The target is a bacterial protein, or possibly one domain of it, annotated as a polyketide cyclase/dehydrase/lipid transport protein. The site combines an arginine-rich pair of strands, a neighboring loop and one face of a helix, and the binder is a nanobody. Every structure and binding effect described here is predicted, not measured.

Target sequence: MARAYYSTVFEQPAGEVWKIIRDFNNYPVWVHGEGTSEIEDGRSGDSVGAVRSLLYRERRIRQRLLAQSDVECFQTYEFAGPATLPVTDFKATLRVTPVIDGNRAFVEWWANFDCEATARAELTQTLAGWFETWLESLRDAMAV

Starting nanobody: EVQLVESGGGLVQAGGSLRLSCVASGISFGDGAVAWYRQPPGNERDWVATIWEDLTFYADSVKGRFTVSRDNAKNTLYLQMNSLEPEDTATYYCWDYFYEIWGQGTLVTVSS

Co-folded model of the target and the binder:
């Protein structure tokens, strides 16, 4: 079992950050600004069990919402089909926590997964780097 | 039609080298995860090497001897195999993690 982790602080209040993240279908709006997303079977983007179908670089990536809490501001998801990286049993969580000092937001993104043992350290570091890149994309989207 | 076709296998003496190729058609490798596996006679398929983005990963048994690479302009995955030993004898397969598709395999036989 491997774990990738990244965290950062946003200058915006936690509620404003969570408002963007909480809609599972809102992913292309703030991650790279690329691709499109649809929730399968007409479910809402905050409904546990919803599957988002992302079209990214000509690949259709399917991910399932496993858990969501508006009270604790987190969502957990898995791949509903093939993964985009050489891992299995992938589960990822985004969480937003208020930082009272300055009315800011602490945002964490982590994933747990299995992979080949000799690839573990580098995959973990690379995925954390992706989480960094994607959260910086969110920061840019919020600066408008 | 999605297809992966391996080539470059053959008979080689221990200590020798071979370069395997896997050409994709109907899909693009791009920056996705693509791997080499091998199946020794009478055994299960074992992971050999993976390339994902510009990162490469290797099984311990081949580290320092094998190099995986790809050429996206040719939509081709490569495996450079140096310092071959008899235990490297196997059918080598190309695997695309996203499309979940195998190639047909190419046989490598390393003689003493």
């Amino acid at each position: 079992m491997a774990r990738a982790y990244y965290s950062t602080v946003f200058e915006q209040p936690a509620g404003e950050v969570w408002k963007i993240i909480r809609d599972f279908n809102n992913y292309p709006v703030w991650v790279h600004g690329e691709g499109t997303s649809e929730i399968e079977d007409g479910r809402s983007g905050d409904s546990v069990g919803a599957v988002r179908s992302l079209l990214y670089r000509e690949r259709r990536i399917r991910q399932r919402l496993l858990a969501q809490s508006d009270v604790e501001c987190f969502q957990t998801y898995e791949f509903a089909g093939p993964a985009t990286l050489p891992v299995t049993d992938f589960k990822a969580t985004l969480r937003v926590t208020p930082v009272i000092d300055g009315n800011r937001a602490f945002v964490e993104w982590w994933a747990n997964f299995d992979c080949e043992a000799t690839a573990r350290a580098e995959l973990t570091q690379t995925l954390a780097g992706w989480f960094e890149t994607w959260l910086e994309s969110l920061r840019d989207a919020m600066a408008v | 039609e999605v297809q992966l076709v391996e080539s470059g296998g053959g008979l080689v003496q221990a200590g020798g080298s071979l370069r395997l190729s896997c050409v994709a058609s109907g899909i693009s490798f791009g920056d996705g995860a693509v791997a080499w596996y091998r199946q020794p006679p009478g055994n299960e398929r074992d992971w050999v090497a993976t390339i994902w983005e510009d990162l490469t990963f290797y099984a311990d048994s081949v580290k320092g001897r094998f190099t995986v690479s790809r050429d996206n302009a040719k939509n081709t995955l490569y495996l450079q195999m140096n310092s071959l030993e008899p235990e490297d004898t196997a059918t080598y397969y190309c695997w695309d993690y996203f499309y979940e598709i195998w190639g047909q395999g190419t046989l490598v036989t390393v003689s003493s």

Numbering is sequential along each chain, not by an antibody scheme. At the start, the binder's CDR1 faces target Arg57 and Arg59. CDR2 lies along the target helix from Thr118 to Trp130 and reaches the loop from Pro82 to Pro86, which CDR3 also meets. Each round edits the binder and is compared with the reference, the best design so far.

The first round puts tryptophan in place of Gly32 in CDR1, with phenylalanine in place of Tyr97 and aspartate in place of Tyr99 in CDR3. The combination is predicted to improve binding. Glycine only grazed target Arg59, whereas the broad indole ring rests against target Tyr56, Arg57, Arg59, Ile61 and Thr84. Binder Asp99 and the unedited Asp96 gain salt bridges to that same Arg59, and Phe97 keeps the contact with target Pro86. Added surface and charge pairing plausibly outweigh the loss of binder Phe29's backbone hydrogen bond, though no edit can take sole credit. This design becomes the reference.

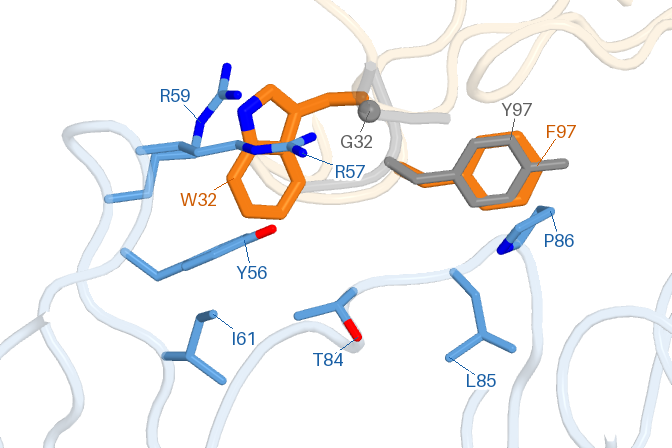
Tryptophan in place of Gly32 and phenylalanine in place of Tyr97 near target Arg59, Ile61 and Pro86, with old side chains gray, new ones orange and target residues blue. Dashes in these pictures mark polar contacts in a single prediction; the text follows the consensus of the predictions, so the two can differ.

Next comes proline in place of Trp32, which is predicted to destabilize the complex severely. The variant has no reliable placement on the target. Proline probably cannot cover the surface around target Arg59, and it also constrains the CDR1 backbone.

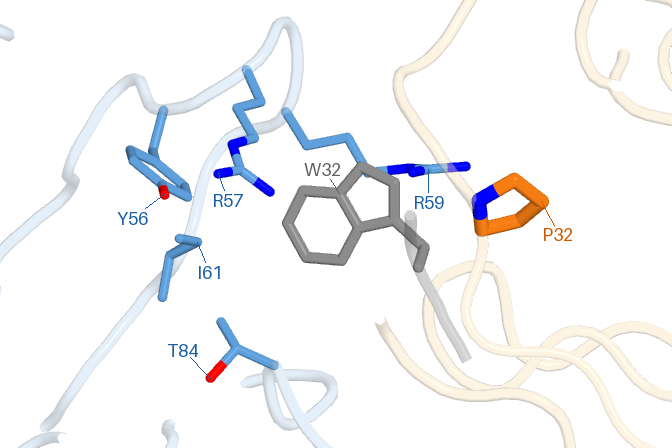
Proline in place of Trp32, laid onto the earlier pose beside target Tyr56, Arg59 and Ile61.

With tryptophan in place of Tyr58 and tyrosine in place of Ala59 in CDR2, plus isoleucine in place of Asp96 in CDR3, the design underperforms badly in silico. Binder Tyr58 had made a backbone hydrogen bond to target Thr118, Asp96 had paired with target Arg59, and binder Ala59 had no steady partner. Without a trustworthy model of the variant, the cause stays open.

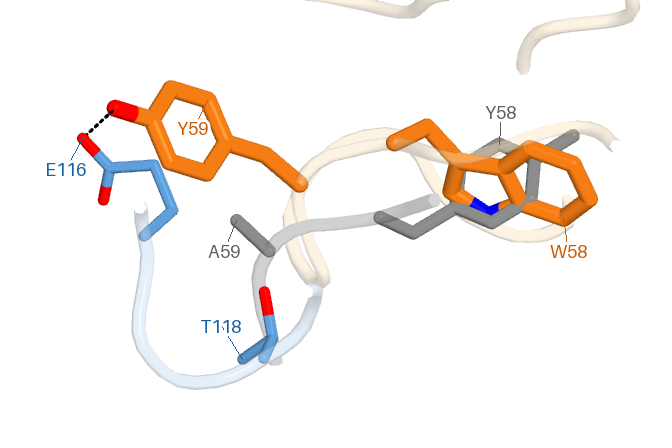
Tryptophan in place of Tyr58 and tyrosine in place of Ala59, near target Glu116 and Thr118.

Asparagine in place of Asp31, in CDR1, outperforms the reference in silico and is carried forward. The neutral amide gives up a salt bridge to target Arg57 and merely brushes it. The contacts do not explain the gain.

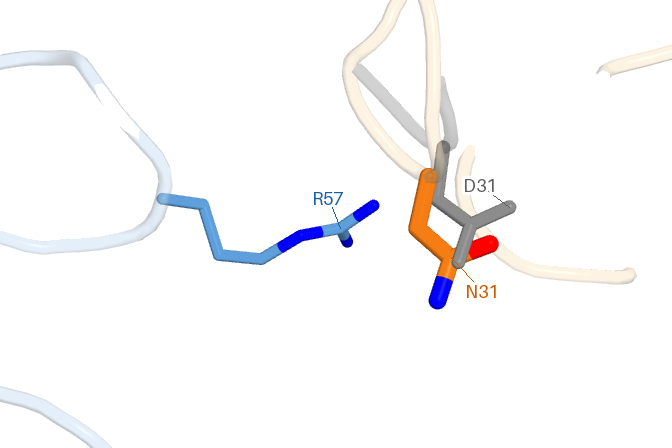
Asparagine in place of Asp31, beside target Arg57.

In CDR2, tyrosine in place of Trp52 is predicted to impair binding greatly, leaving the docking uncertain. The tryptophan lay among target Leu85, Pro86, Leu123, Thr126 and Trp130 and hydrogen-bonded to the backbone of Thr84. A single ring probably cannot both fill this largely hydrophobic space and position a donor as indole does.

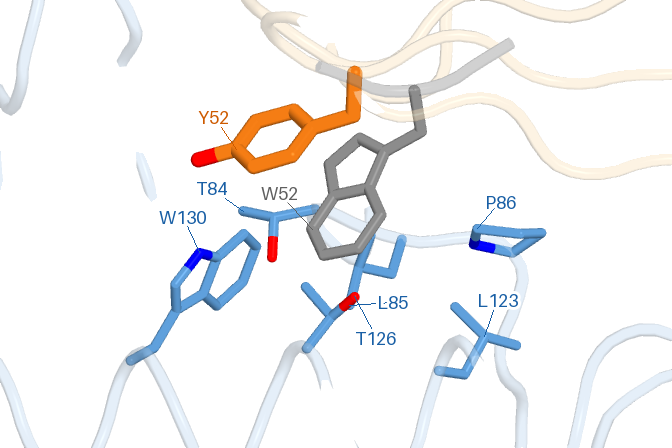
Tyrosine in place of Trp52, among target Thr84, Leu85, Pro86, Leu123 and Trp130.

The following round combines leucine in place of Phe29 and tyrosine in place of Asn31 in CDR1 with alanine in place of Phe57 in CDR2. It underperforms in silico. Neither residue at binder position 29 holds a steady contact, and Tyr31 now leans on target Arg57. Alanine keeps target Ala119 but loses Glu122 and Leu123. Binder Trp52 shifts toward target Glu122 and Thr126, giving up Thr84, Pro86 and Trp130, which suggests the phenyl ring helps seat it.

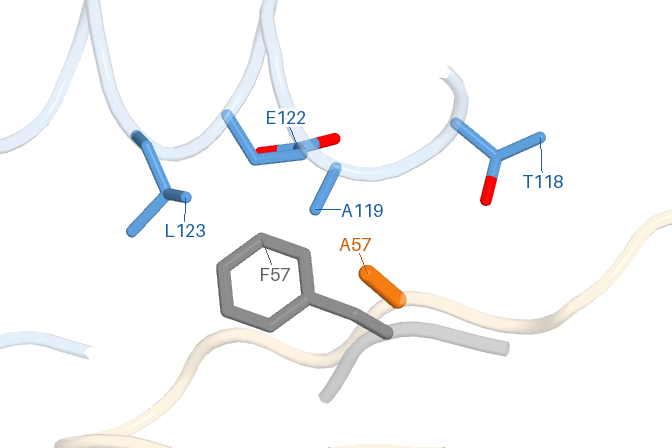
Alanine in place of Phe57, facing target Ala119, Glu122 and Leu123.

Back in CDR1, tyrosine in place of Trp32 is predicted to destabilize the complex greatly. No dependable binding arrangement emerges. Aromatic character alone seems insufficient to span target Tyr56, Arg59, Ile61 and Thr84.

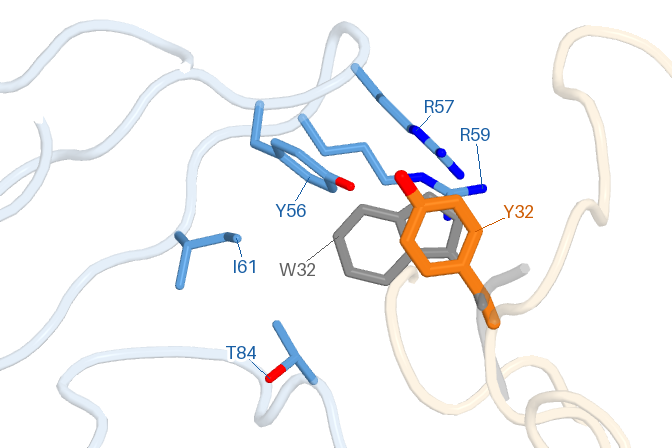
Tyrosine in place of Trp32, near target Tyr56, Arg59, Ile61 and Thr84.

Asparagine in place of Thr56, in CDR2, leaves predicted binding essentially unchanged, and the reference stays. Both small polar side chains only skim target Glu122, so little seems to be at stake.

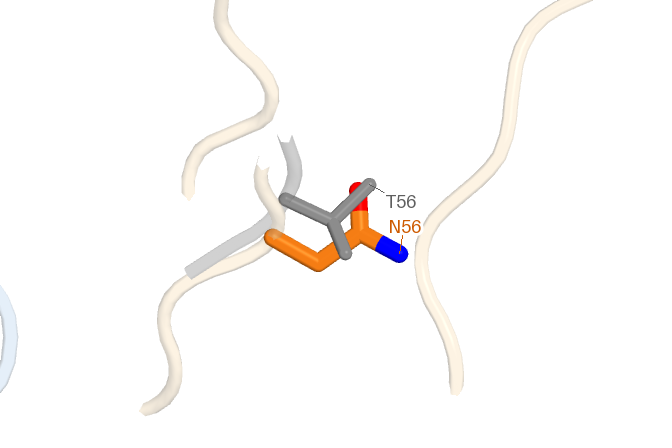
Asparagine in place of Thr56, with no target residue close enough to draw.

Asparagine in place of Thr50 and phenylalanine in place of Tyr58 in CDR2, together with glycine in place of Asp96 in CDR3, are predicted to impair binding severely. The old residues met target Pro86, Thr118 and Arg59, respectively. The variant cannot be placed with confidence, and the edits' effects cannot be separated.

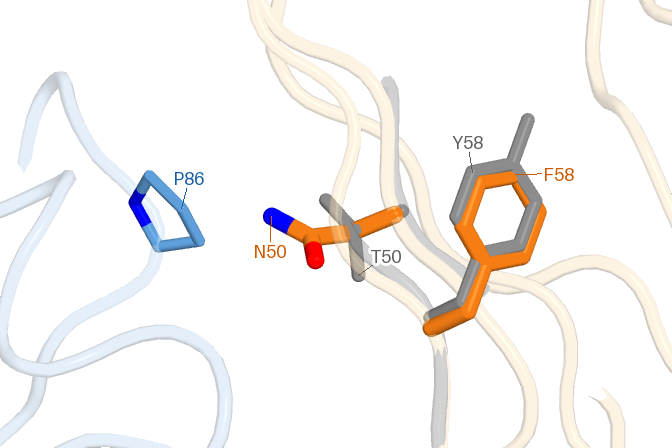
Asparagine in place of Thr50 and phenylalanine in place of Tyr58, laid onto the earlier pose near target Pro86.

Methionine in place of Phe57, in CDR2, underperforms by a wide margin in silico. It still reaches target Ala119 and Leu123 but loses Glu122, as alanine did, while binder Phe98 trades target Pro82 for Arg60. A flat, rigid ring may suit the helix face better than a small or flexible side chain.

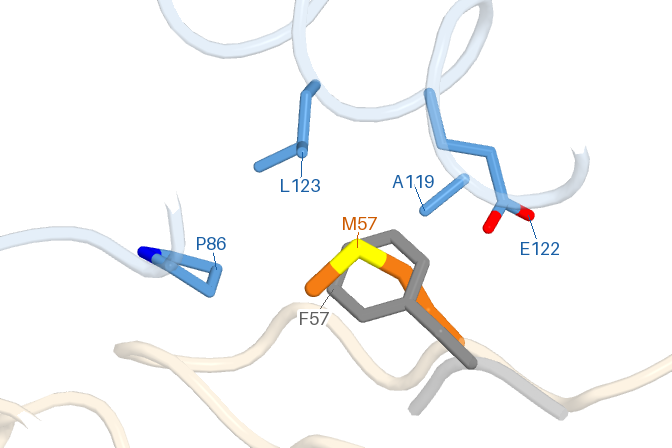
Methionine in place of Phe57, near target Ala119, Glu122 and Leu123.

Another round places phenylalanine in place of Trp52 in CDR2, with tyrosine in place of both Phe97 and Asp99 in CDR3. This is predicted to destabilize the complex. Phe52 keeps most hydrophobic neighbors but loses target Thr126 and, lacking a donor, the hydrogen bond to Thr84. Tyr97 still meets target Pro86, while Tyr99 touches Arg59 without a salt bridge. Either polar loss could contribute.

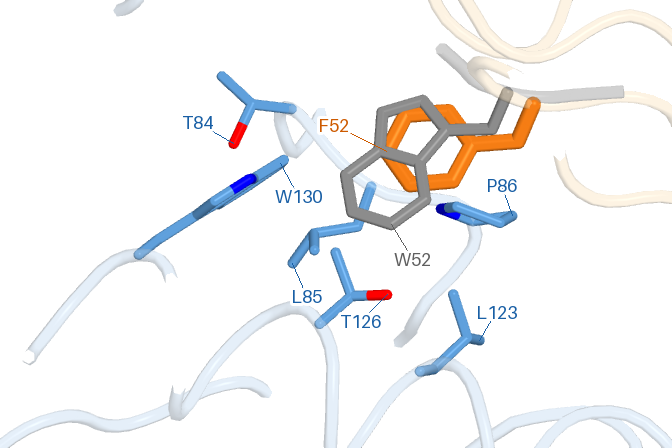
Phenylalanine in place of Trp52, among target Thr84, Leu85, Pro86, Leu123 and Trp130.

Leucine in place of Asp96, in CDR3, is predicted to improve binding greatly and gives the new reference. The salt bridge to target Arg59 becomes a glancing contact, though binder Asp99 still pairs with that arginine. New hydrogen bonds link binder Ser28 to target Glu58 and binder Trp32 to the backbone of target Arg57. The benefit may therefore be indirect, through better seating of CDR1. Isoleucine and glycine here came with other edits, so they cannot show whether leucine is special.

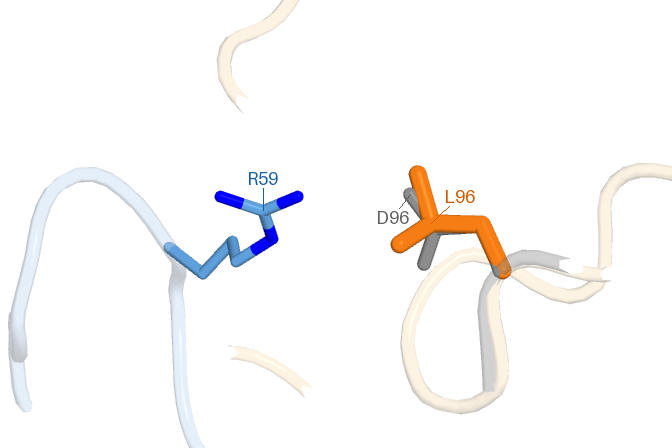
Leucine in place of Asp96, beside target Arg59.

With glutamine in place of Glu53 in CDR2, and tryptophan in place of Phe97 and serine in place of Glu100 in CDR3, the design heavily underperforms in silico. Glu53 forms a salt bridge with target Arg57 in the reference, whereas glutamine only grazes target Trp130. Trp97 adds target Val87 to its Pro86 contact, and Ser100 nearly lets go of target Pro82. The lost charge pair is one possible cause.

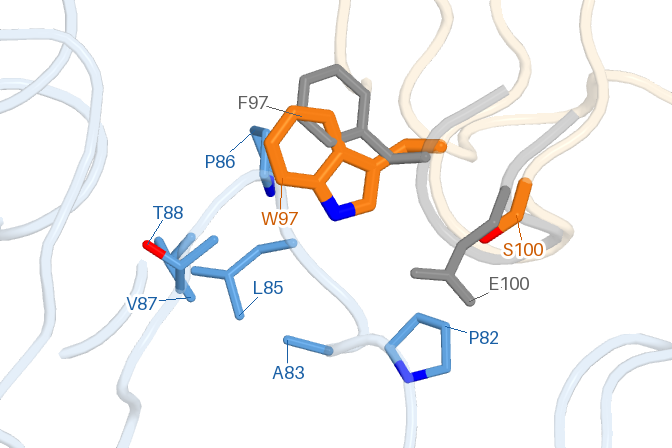
Tryptophan in place of Phe97 and serine in place of Glu100, along the target loop from Pro82 to Thr88.

Valine in place of Ile27 and serine in place of Trp32 in CDR1, plus tyrosine in place of Phe97 in CDR3, are predicted to impair binding sharply. Valine scarcely reaches target Arg59, which isoleucine lay against, and Tyr97 retains target Pro86. Serine hydrogen-bonds to that arginine, and binder Ala33 and Phe98 gain contacts with the target loop, but these apparently cannot replace the indole's broad coverage.

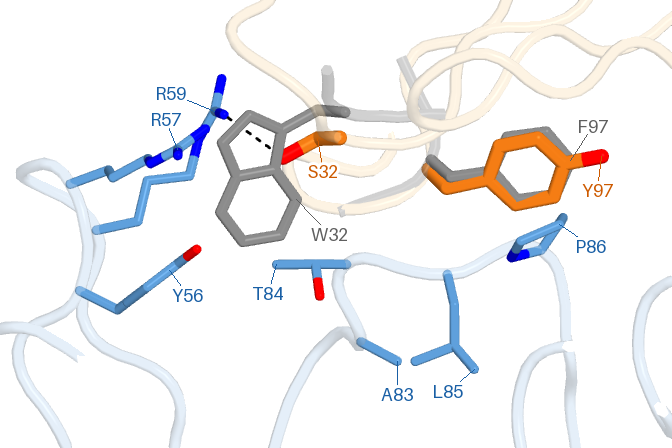
Serine in place of Trp32 and tyrosine in place of Phe97, near target Tyr56, Arg59, Thr84 and Pro86.

Phenylalanine in place of Trp52, now on its own, is predicted to destabilize the complex severely, with no credible docked structure. As with tyrosine, the result suggests that this CDR2 position needs indole's size and its hydrogen bond to target Thr84.

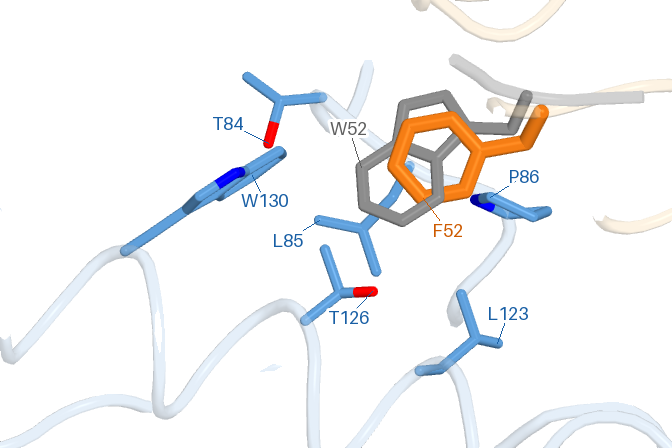
Phenylalanine in place of Trp52, near target Thr84, Leu85, Leu123 and Trp130.

Within CDR1, histidine in place of Ile27, alanine in place of Ser28 and alanine in place of Trp32 underperform markedly in silico. His27 and the backbone of binder Phe29 gain hydrogen bonds to target Arg59. Ala28 keeps its backbone bond there but loses target Glu58, and Ala32 retains only target Thr84, which binder Trp52 no longer hydrogen-bonds. Again, new polar contacts seem unable to make up for the missing ring.

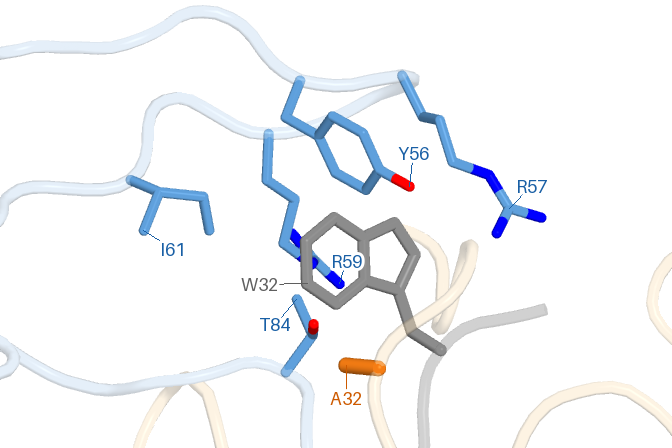
Alanine in place of Trp32, near target Tyr56, Arg59, Ile61 and Thr84.

The best design overall carries Asn31, Trp32, Leu96, Phe97 and Asp99. It far outperforms the starting nanobody in silico, and its interface is predicted with confidence.

Final nanobody: EVQLVESGGGLVQAGGSLRLSCVASGISFGNWAVAWYRQPPGNERDWVATIWEDLTFYADSVKGRFTVSRDNAKNTLYLQMNSLEPEDTATYYCWLFFDEIWGQGTLVTVSS

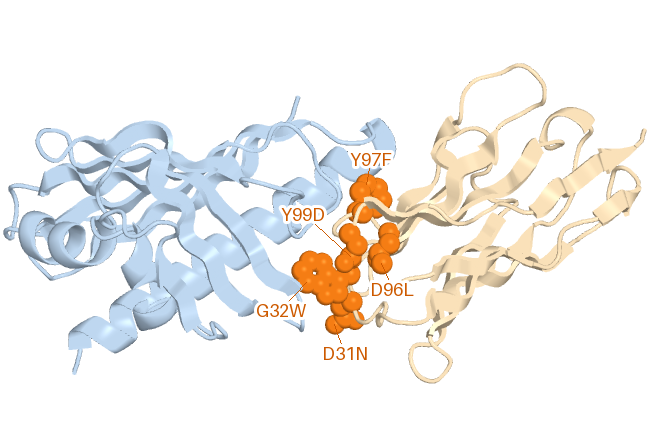
The final complex, with the target pale blue, the binder pale orange and side chains that differ from the start as orange spheres.

The predictions favor an interface carried by aromatic side chains. Binder position 32 needs tryptophan to cover the surface around target Arg59, and position 52 needs tryptophan between the target's loop and helix, where it can bond to the backbone of Thr84. Phenylalanine suits binder position 57, against target Ala119, Glu122 and Leu123. Smaller or more flexible replacements at these positions are best avoided.

Charge is favored only selectively. Binder Glu53 and Asp99 pair with target Arg57 and Arg59 and appear worth keeping, although neither was tested alone. At binder positions 31 and 96, neutral asparagine and leucine are predicted to serve better than aspartate, so not every available salt bridge is worth making.